Biochemist: The target is the peptidoglycan-synthase activator LpoB from Moraxellaceae, possibly just one domain of it.

Target sequence: MKTAKLLAITWLAAGLTGCATVSTTRSPGVDLQAAWALAPAVNNTETPQAGARLDSLTASLLRVHGVRNLSVYPAARSGDALFDQADRAAQEKAMAWAREQQARYVVAGSVDEWRYKVGLDGEPAAGITLSVTDLSTGQVIWSGSAARTGWSREAVSGVAQKVVNELLDQALVPAR

Starting binder: DDDGNETLIIPAGPNHRLILKVHIALQEYRRKARRLKREGAPEKDIKAVEKIVEMLEKLLEELIAAN

Modelled complex:
């Protein structure tokens, strides 16, 4: 009748609760040497030009992740800088353009949060959604949404870079 | 890895924007709780913020499960 309780089980559970409780499924894998296209991001925020800023980050980080053959939608900076609005027609136009580039994969995204630091009480925050479409099948093979806050001295673009890096790690690197 | 700067990643779904906003608020309230503790604020004020953190944690779990 001695109390031989199993204490080891409770330590394992406590040790694992410090991580995020929900994560997206990693992609099944992609061909980084194929032709890739980047569609212009949809700006779902009040922050002017957040979509164009996401586009610059995503293009740069796709290249850092090993995408060498990347086409970027040619009107994204000039046309989108003034009146970037989410609509289906713009997305369909970008997809048609990506096929003209003979891209295998298209990255599409949206900015869901792009908040600058506000005084002493605010911290920068970024919320971003990305998807990867395989044009050979027409199917979205991966999508994910992510958000992060930064330190009070951190620029929002630096916060967004961390978010995009983590999303692309999930999208481009298969599970082990 | 920073307590107040954890990145949440979820599948894109019908509630994803709300989930991201709740996560951002959760990180802000967690940071506020740590700041109040570091500054030696009254225990009542610390507990009030910790209660908000707990409510946001539960809301976040429910929203993710419904996503």
């Amino acid at each position: 009748m001695k109390t031989a309780k199993l204490l080891a089980i409770t330590w394992l559970a406590a040790g694992l609760t410090g991580c995020a409780t929900v994560s997206t499924t990693r992609s099944p894998g992609v061909d980084l040497q194929a032709a890739w296209a980047l569609a212009p991001a949809v700006n779902n925020t009040e922050t002017p030009q957040a979509g164009a800023r996401l586009d610059s980050l995503t293009a740069s980080l796709l290249r850092v992740h090993g995408v060498r053959n990347l086409s970027v939608y040619p009107a994204a900076r000039s046309g989108d800088a003034l009146f970037d609005q989410a609509d289906r027609a713009a997305q369909e136009k970008a997809m048609a353009w990506a096929r003209e580039q003979q891209a295998r994969y298209v990255v599409a995204g949206s900015v869901d949060e792009w908040r600058y630091k506000v005084g002493l009480d605010g911290e920068p925050a970024a919320g971003i959604t990305l998807s990867v479409t395989d044009l050979s099948t027409g199917q979205v093979i991966w999508s994910g949404s992510a958000a992060r806050t930064g330190w009070s001295r951190e620029a929002v673009s630096g916060v967004a870079q961390k978010v995009v890096n983590e999303l692309l790690d999930q999208a481009l690197v298969p599970a082990r | 890895d920073d307590d107040g700067n954890e990145t949440l990643i979820i599948p894109a779904g019908p509630n994803h924007r709300l989930i991201l906003k709740v996560h951002i608020a959760l990180q802000e309230y967690r940071r506020k709780a740590r700041r109040l503790k570091r500054e030696g604020a009254p225990e009542k004020d610390i507990k009030a913020v910790e209660k908000i953190v707990e409510m946001l944690e539960k809301l976040l779990e429910e929203l993710i499960a419904a996503n």

How does this 67-residue minibinder sit?

Structural biologist: Its Leu8 and Ile10 pair backbones with the target strand at Ala147 and Ser145. Its first helix lays Leu20 and Ile24 across the target's sheet, with salt bridges from Arg17, Lys21, Glu28 and Arg31. All structures and outcomes here are computed, with each effect judged by comparing predicted interfaces rather than by measurement. Each variant is compared with the parent, the best design so far.

Biochemist: What does the binder's Ile9 to Phe do?

Structural biologist: Ile9 lies against the target's Thr24, Ala146, Glu166 and Gln170. With Phe, predicted binding is weaker. The ring reaches the target's Leu167 but leaves Thr24, so it probably fits less well between strand and helix.

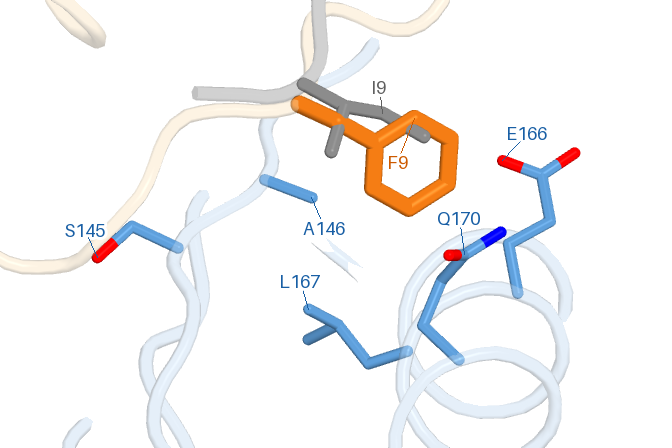
Ile9 to Phe near target Ala146, Glu166 and Leu167, with the old side chain gray, the new one orange and target residues blue. Only one of the repeated predictions is pictured each time, with dashes for its possible hydrogen bonds; some don't hold up in repeat predictions, and the text doesn't count them.

Biochemist: And Ile9 to Val with Arg31 to Thr?

Structural biologist: Arg31 forms a salt bridge with the target's Glu123 and a hydrogen bond to its Thr149. The prediction is about level. Val keeps only Ala146 and Thr hardly reaches Glu123, yet the pair is tolerated, perhaps helped by small new contacts elsewhere.

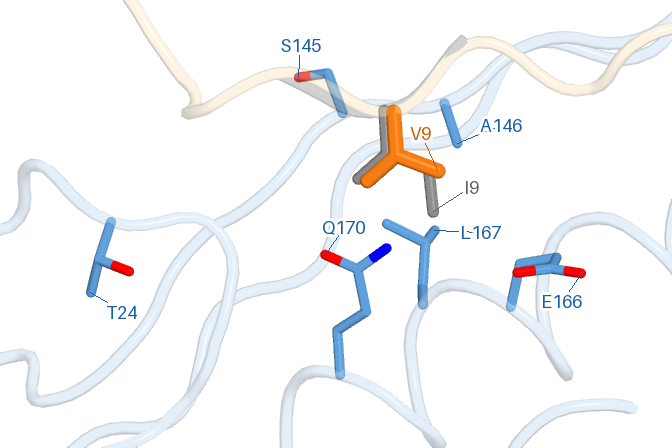
Ile9 to Val near target Ala146 and Glu166.

Biochemist: What about Asn5 to Ser with Ile24 to Tyr?

Structural biologist: Asn5 makes a backbone hydrogen bond with the target's Arg148, while Ile24 covers its Glu113, Ala125, Ala147 and Thr149. The predicted loss is large, and the binder cannot be placed reliably. Tyr may be too bulky against the sheet, but either mutation could be responsible.

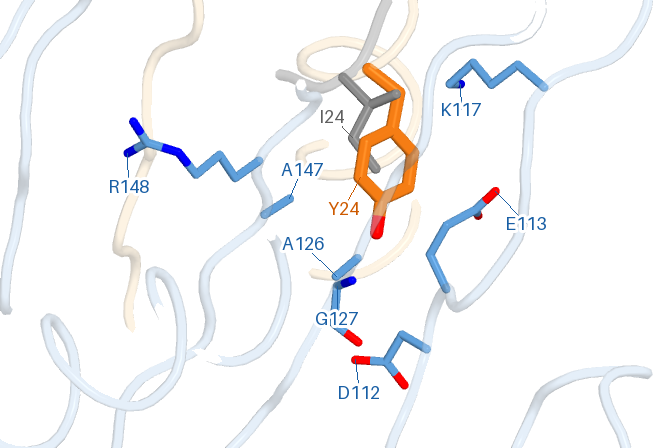
Ile24 to Tyr near target Glu113, Gly127 and Ala147.

Biochemist: How does Leu20 to Phe fare?

Structural biologist: Leu20 rests on the target's Gly127 and Ser145 through Ala147. This variant comes out behind in the prediction. Phe adds the target's Asp112 and Ile128, but the binder's Ile24 loses Ala147, suggesting that the ring props up the helix.

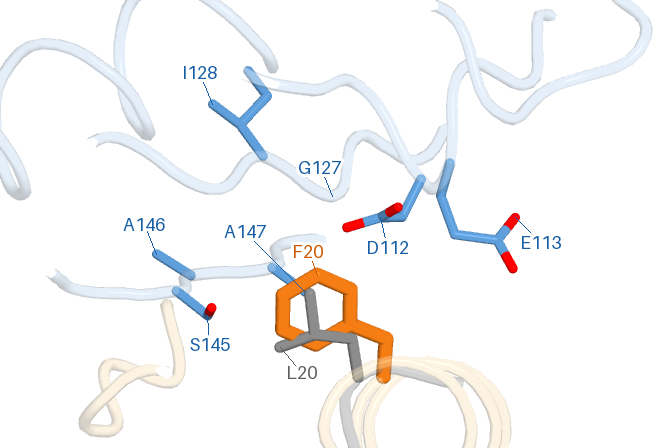
Leu20 to Phe near target Asp112, Gly127 and Ile128.

Biochemist: And Asp2 to Tyr?

Structural biologist: Asp2 only grazes the target's Arg148 and Trp151. Predicted binding is essentially unchanged. Tyr merely brushes Trp151, so this end of the chain seems to contribute little.

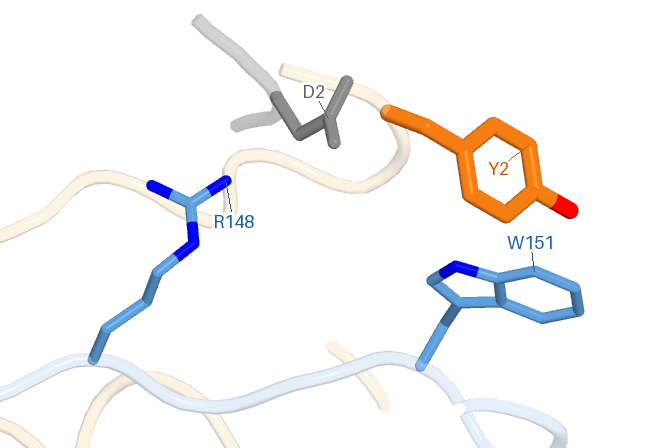
Asp2 to Tyr near target Arg148 and Trp151.

Biochemist: Take Thr7 to Ile with His16 to Tyr.

Structural biologist: Thr7 hydrogen bonds to the target's Arg148 and Glu166, and His16 touches its Ser145. The pair is expected to reduce affinity. Ile keeps both neighbors but has no hydroxyl to bond with them, while Tyr moves to the target's Asp112, which loses packing with the binder's Arg17. Either could matter.

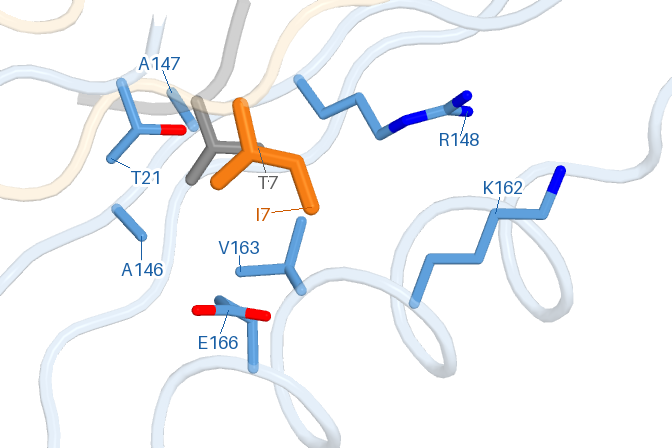
Thr7 to Ile near target Arg148 and Glu166.

Biochemist: What of Leu8 to Val with Ile9 to Leu?

Structural biologist: Leu8 pairs with the backbone of the target's Ala147, next to Ile9's site. There is no clear predicted change. Val preserves the pairing and Leu keeps Ile's partners, as one might expect of similar aliphatic side chains.

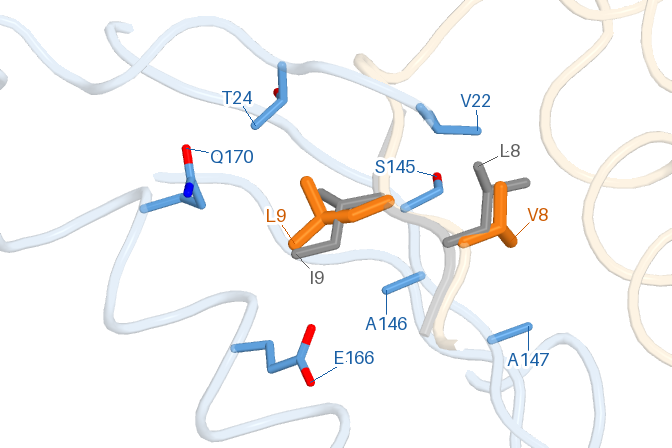
Leu8 to Val and Ile9 to Leu near target Ala146, Ala147 and Glu166.

Biochemist: And Asn5 to Asp with His16 to Leu?

Structural biologist: Besides bonding to Arg148, Asn5 touches the target's Gly150 and Trp151; His16 sits on its Ser145. Predicted binding is much weaker, with no dependable pose to explain why. Asn5 is also replaced in the earlier variant that cannot be placed, which is suggestive, but neither variant isolates it.

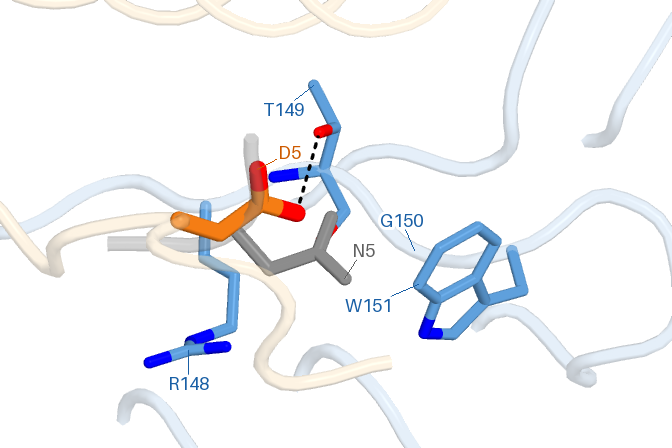
Asn5 to Asp near target Arg148, Gly150 and Trp151.

Biochemist: What happens with His23 to Phe?

Structural biologist: His23 leans on the target's Ala147. This gives a predicted gain, and the variant becomes the parent. Phe touches the same residue, so the contacts alone don't explain it; a nonpolar ring may simply suit alanine's methyl group better.

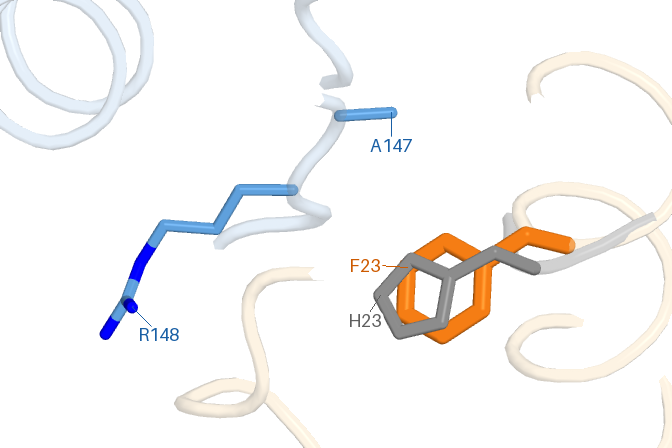
His23 to Phe near target Ala147 and Arg148.

Biochemist: How about Ile9 to Ser with Glu57 to Lys?

Structural biologist: Ile9 now contacts the target's Ser23, Ala146, Glu166 and Gln170, while Glu57, in the binder's second helix, has no lasting target contact. The variant falls behind in the prediction. Ser hydrogen bonds to Gln170 but gives up the packing, the likelier cause since Lys57 also stays clear of the target.

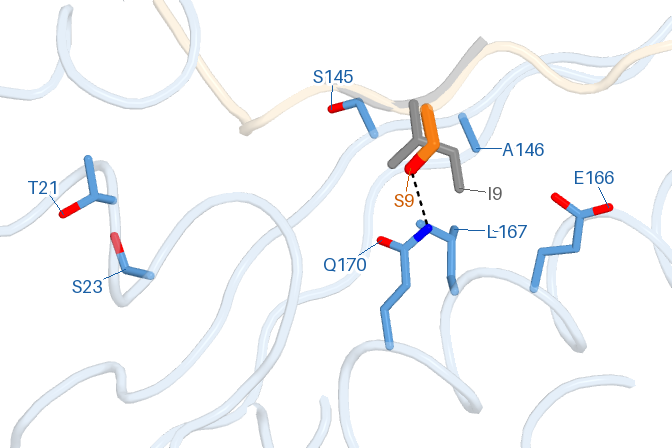
Ile9 to Ser near target Ala146 and Gln170.

Biochemist: And Ile9 to Gln with Ile24 to Val?

Structural biologist: Both isoleucines provide nonpolar packing, around the target's Ala146 and Ala147 respectively. The pair is expected to reduce affinity sharply. Gln touches Ala146 and hydrogen bonds to Glu166, while Val retains only the target's Ala125. Thinner packing at both sites plausibly adds up.

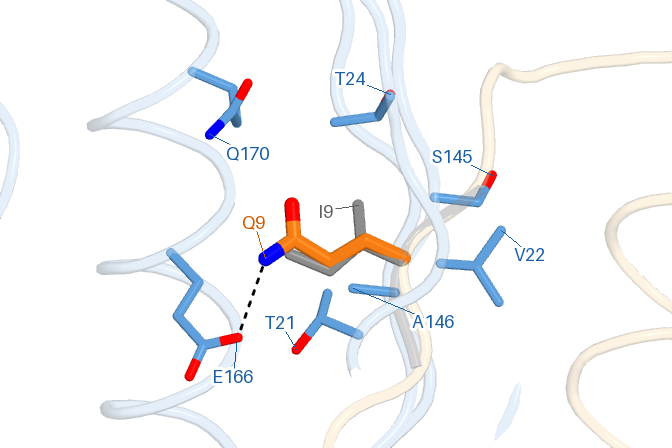
Ile9 to Gln near target Ala146 and Glu166.

Biochemist: What about Arg17 to Ile with Gln27 to Ser?

Structural biologist: Arg17 touches the target's Asn44 and forms a salt bridge with its Asp112; Gln27 lies on its Thr149. Predicted binding is weaker. Ser keeps Thr149 and adds a hydrogen bond, whereas Ile loses Asn44 and the charge pairing. That points toward position 17 without proving it.

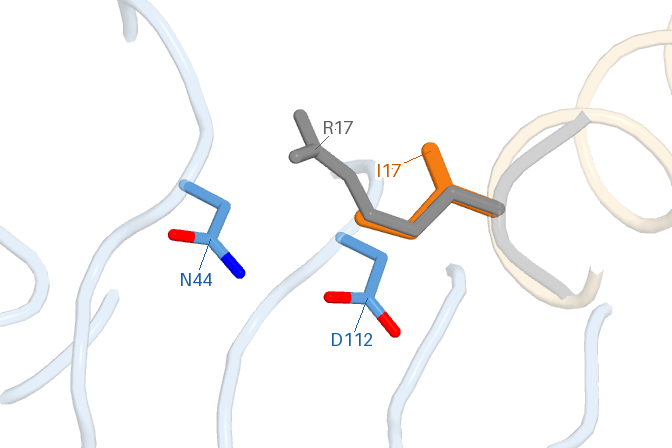
Arg17 to Ile near target Asn44 and Asp112.

Biochemist: Then Ala12 to Val with Arg30 to Lys?

Structural biologist: Ala12, in a loop, scarcely reaches the target's Thr129 and Ser143 through Ser145. Arg30 has no regular partner there. This pair comes out ahead in the prediction and becomes the parent. Val settles on Ser143 and Gly144, Lys30 stays free, and the binder's Lys32 now meets the target's Asp121. Val's added packing is a plausible cause, though it isn't isolated.

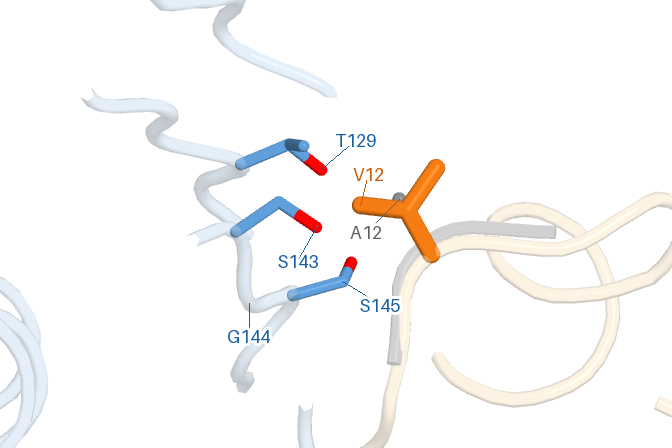
Ala12 to Val near target Ser143 and Gly144.

Biochemist: And Ile9 to Asp with Lys32 to Arg?

Structural biologist: Here Ile9 touches the target's Thr21, Ala146 and Glu166, and Lys32 its Asp121. The result is a large predicted loss. Arg makes a salt bridge with Asp121 and Asp hydrogen bonds to the target's Gln170, but Asp also puts negative charge beside Glu166. Repulsion and lost packing probably dominate.

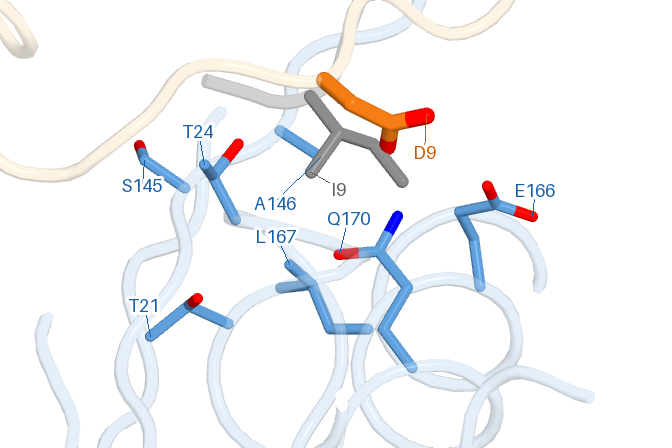
Ile9 to Asp near target Glu166 and Gln170.

Biochemist: What does Val12 to Gln with Lys30 to Phe do?

Structural biologist: Val12 covers the target's Ser143 and Gly144, and Lys30 has no consistent contact. Predicted binding weakens. The pose shifts, Gln moves to the target's Thr129, and Phe skims its Gly18. A compact side chain may suit position 12 better, though the shift clouds the cause.

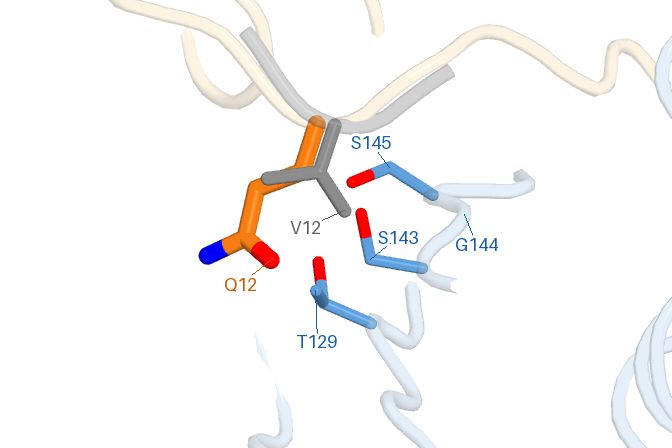
Val12 to Gln near target Thr129, Ser143 and Gly144.

Biochemist: And Glu28 to Gln?

Structural biologist: Glu28 forms a salt bridge with the target's Arg115. The prediction barely moves. The binder shifts and Gln rests on the target's Val118, so that bridge appears dispensable.

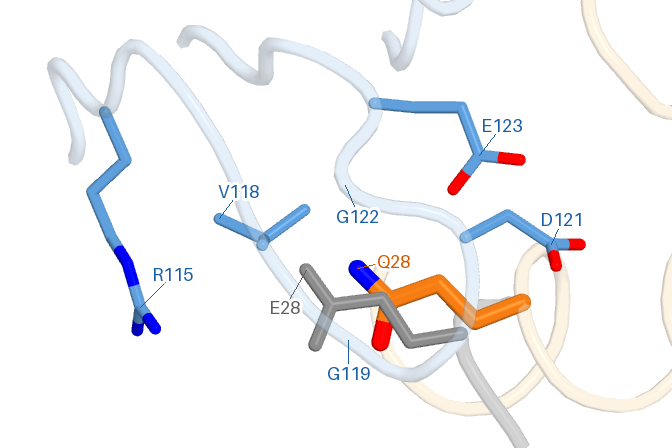
Glu28 to Gln near target Arg115 and Val118.

Biochemist: How about Asp3 to Ser with Lys32 to Arg?

Structural biologist: Asp3 touches the target's Trp151, and Lys32 its Asp121. The pair is expected to enhance affinity and is carried forward. Ser makes no steady contact, Arg bridges to Asp121, and the binder's Glu28 gains packing on the target's Asp121 and Gly122. A better hold on this acidic loop may explain it, which would implicate Asp9 in the earlier Arg32 variant's loss. Removing Asp3's charge could also contribute.

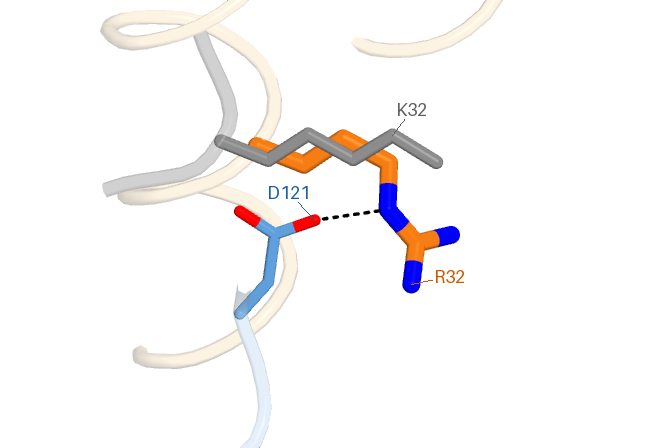
Lys32 to Arg near target Asp121.

Biochemist: And Asp2 to Gln?

Structural biologist: Asp2 has no persistent target contact in this parent. Predicted binding stays about the same. Gln finds no partner either, consistent with a loose chain end, and the parent is retained.

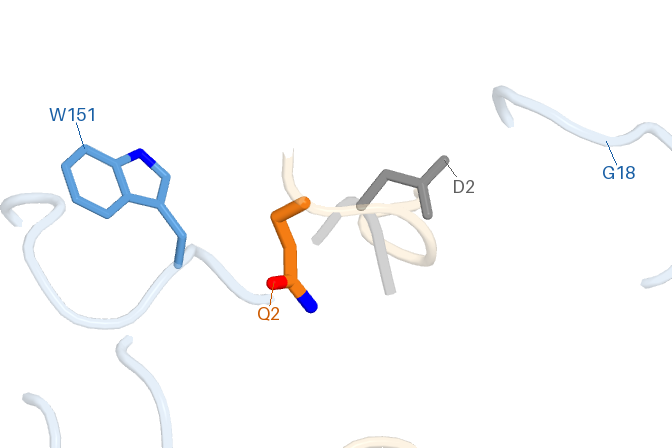
Asp2 to Gln with target Gly18 and Trp151.

Biochemist: Which design is best overall?

Structural biologist: The one carrying Asp3 to Ser, Ala12 to Val, His23 to Phe, Arg30 to Lys and Lys32 to Arg. Its predicted binding is much stronger than the starting design's, and its interface is modelled with confidence.

Final binder: DDSGNETLIIPVGPNHRLILKVFIALQEYKRRARRLKREGAPEKDIKAVEKIVEMLEKLLEELIAAN

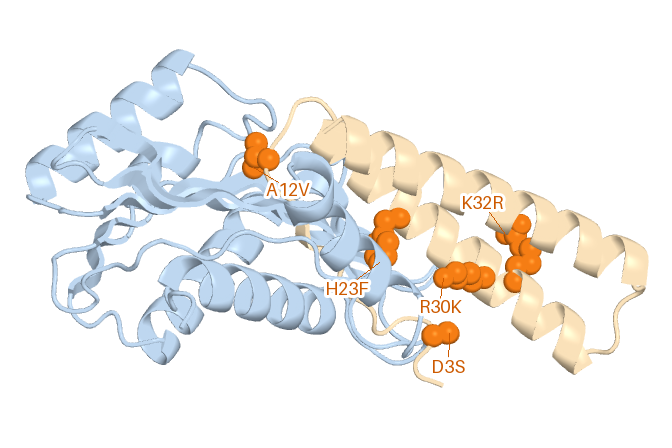
The final complex, with the target pale blue, the binder pale orange and side chains that differ from the start as orange spheres.

Biochemist: So what does this target want from a binder?

Structural biologist: The predictions favor a strand pairing with the target's Ser145 and Ala147 through binder positions 8 and 10, beside a helix presenting nonpolar side chains to the sheet: Leu20, Phe23 and Ile24. Position 9 suits Ile, with Leu or Val tolerated in the combinations tried, and position 12 appears to suit a compact Val.

Around that core, they favor positive side chains facing the target's acids: binder Arg17 at Asp112, Lys21 at Glu113, and Arg32 and Arg35 at Asp121. Lys21 and Arg35 are untested, and binder Arg31 and Glu28 seem replaceable. The binder's Asn5 and Thr7, which bond to the target's Arg148, and His16 are worth keeping, although that evidence comes from paired mutations.

The predictions argue against Phe at binder positions 9 and 20 and, less directly, against polar or acidic residues at 9 and resizing Ile24. Extra contacts or a new hydrogen bond do not guarantee a predicted gain when they disturb the existing packing.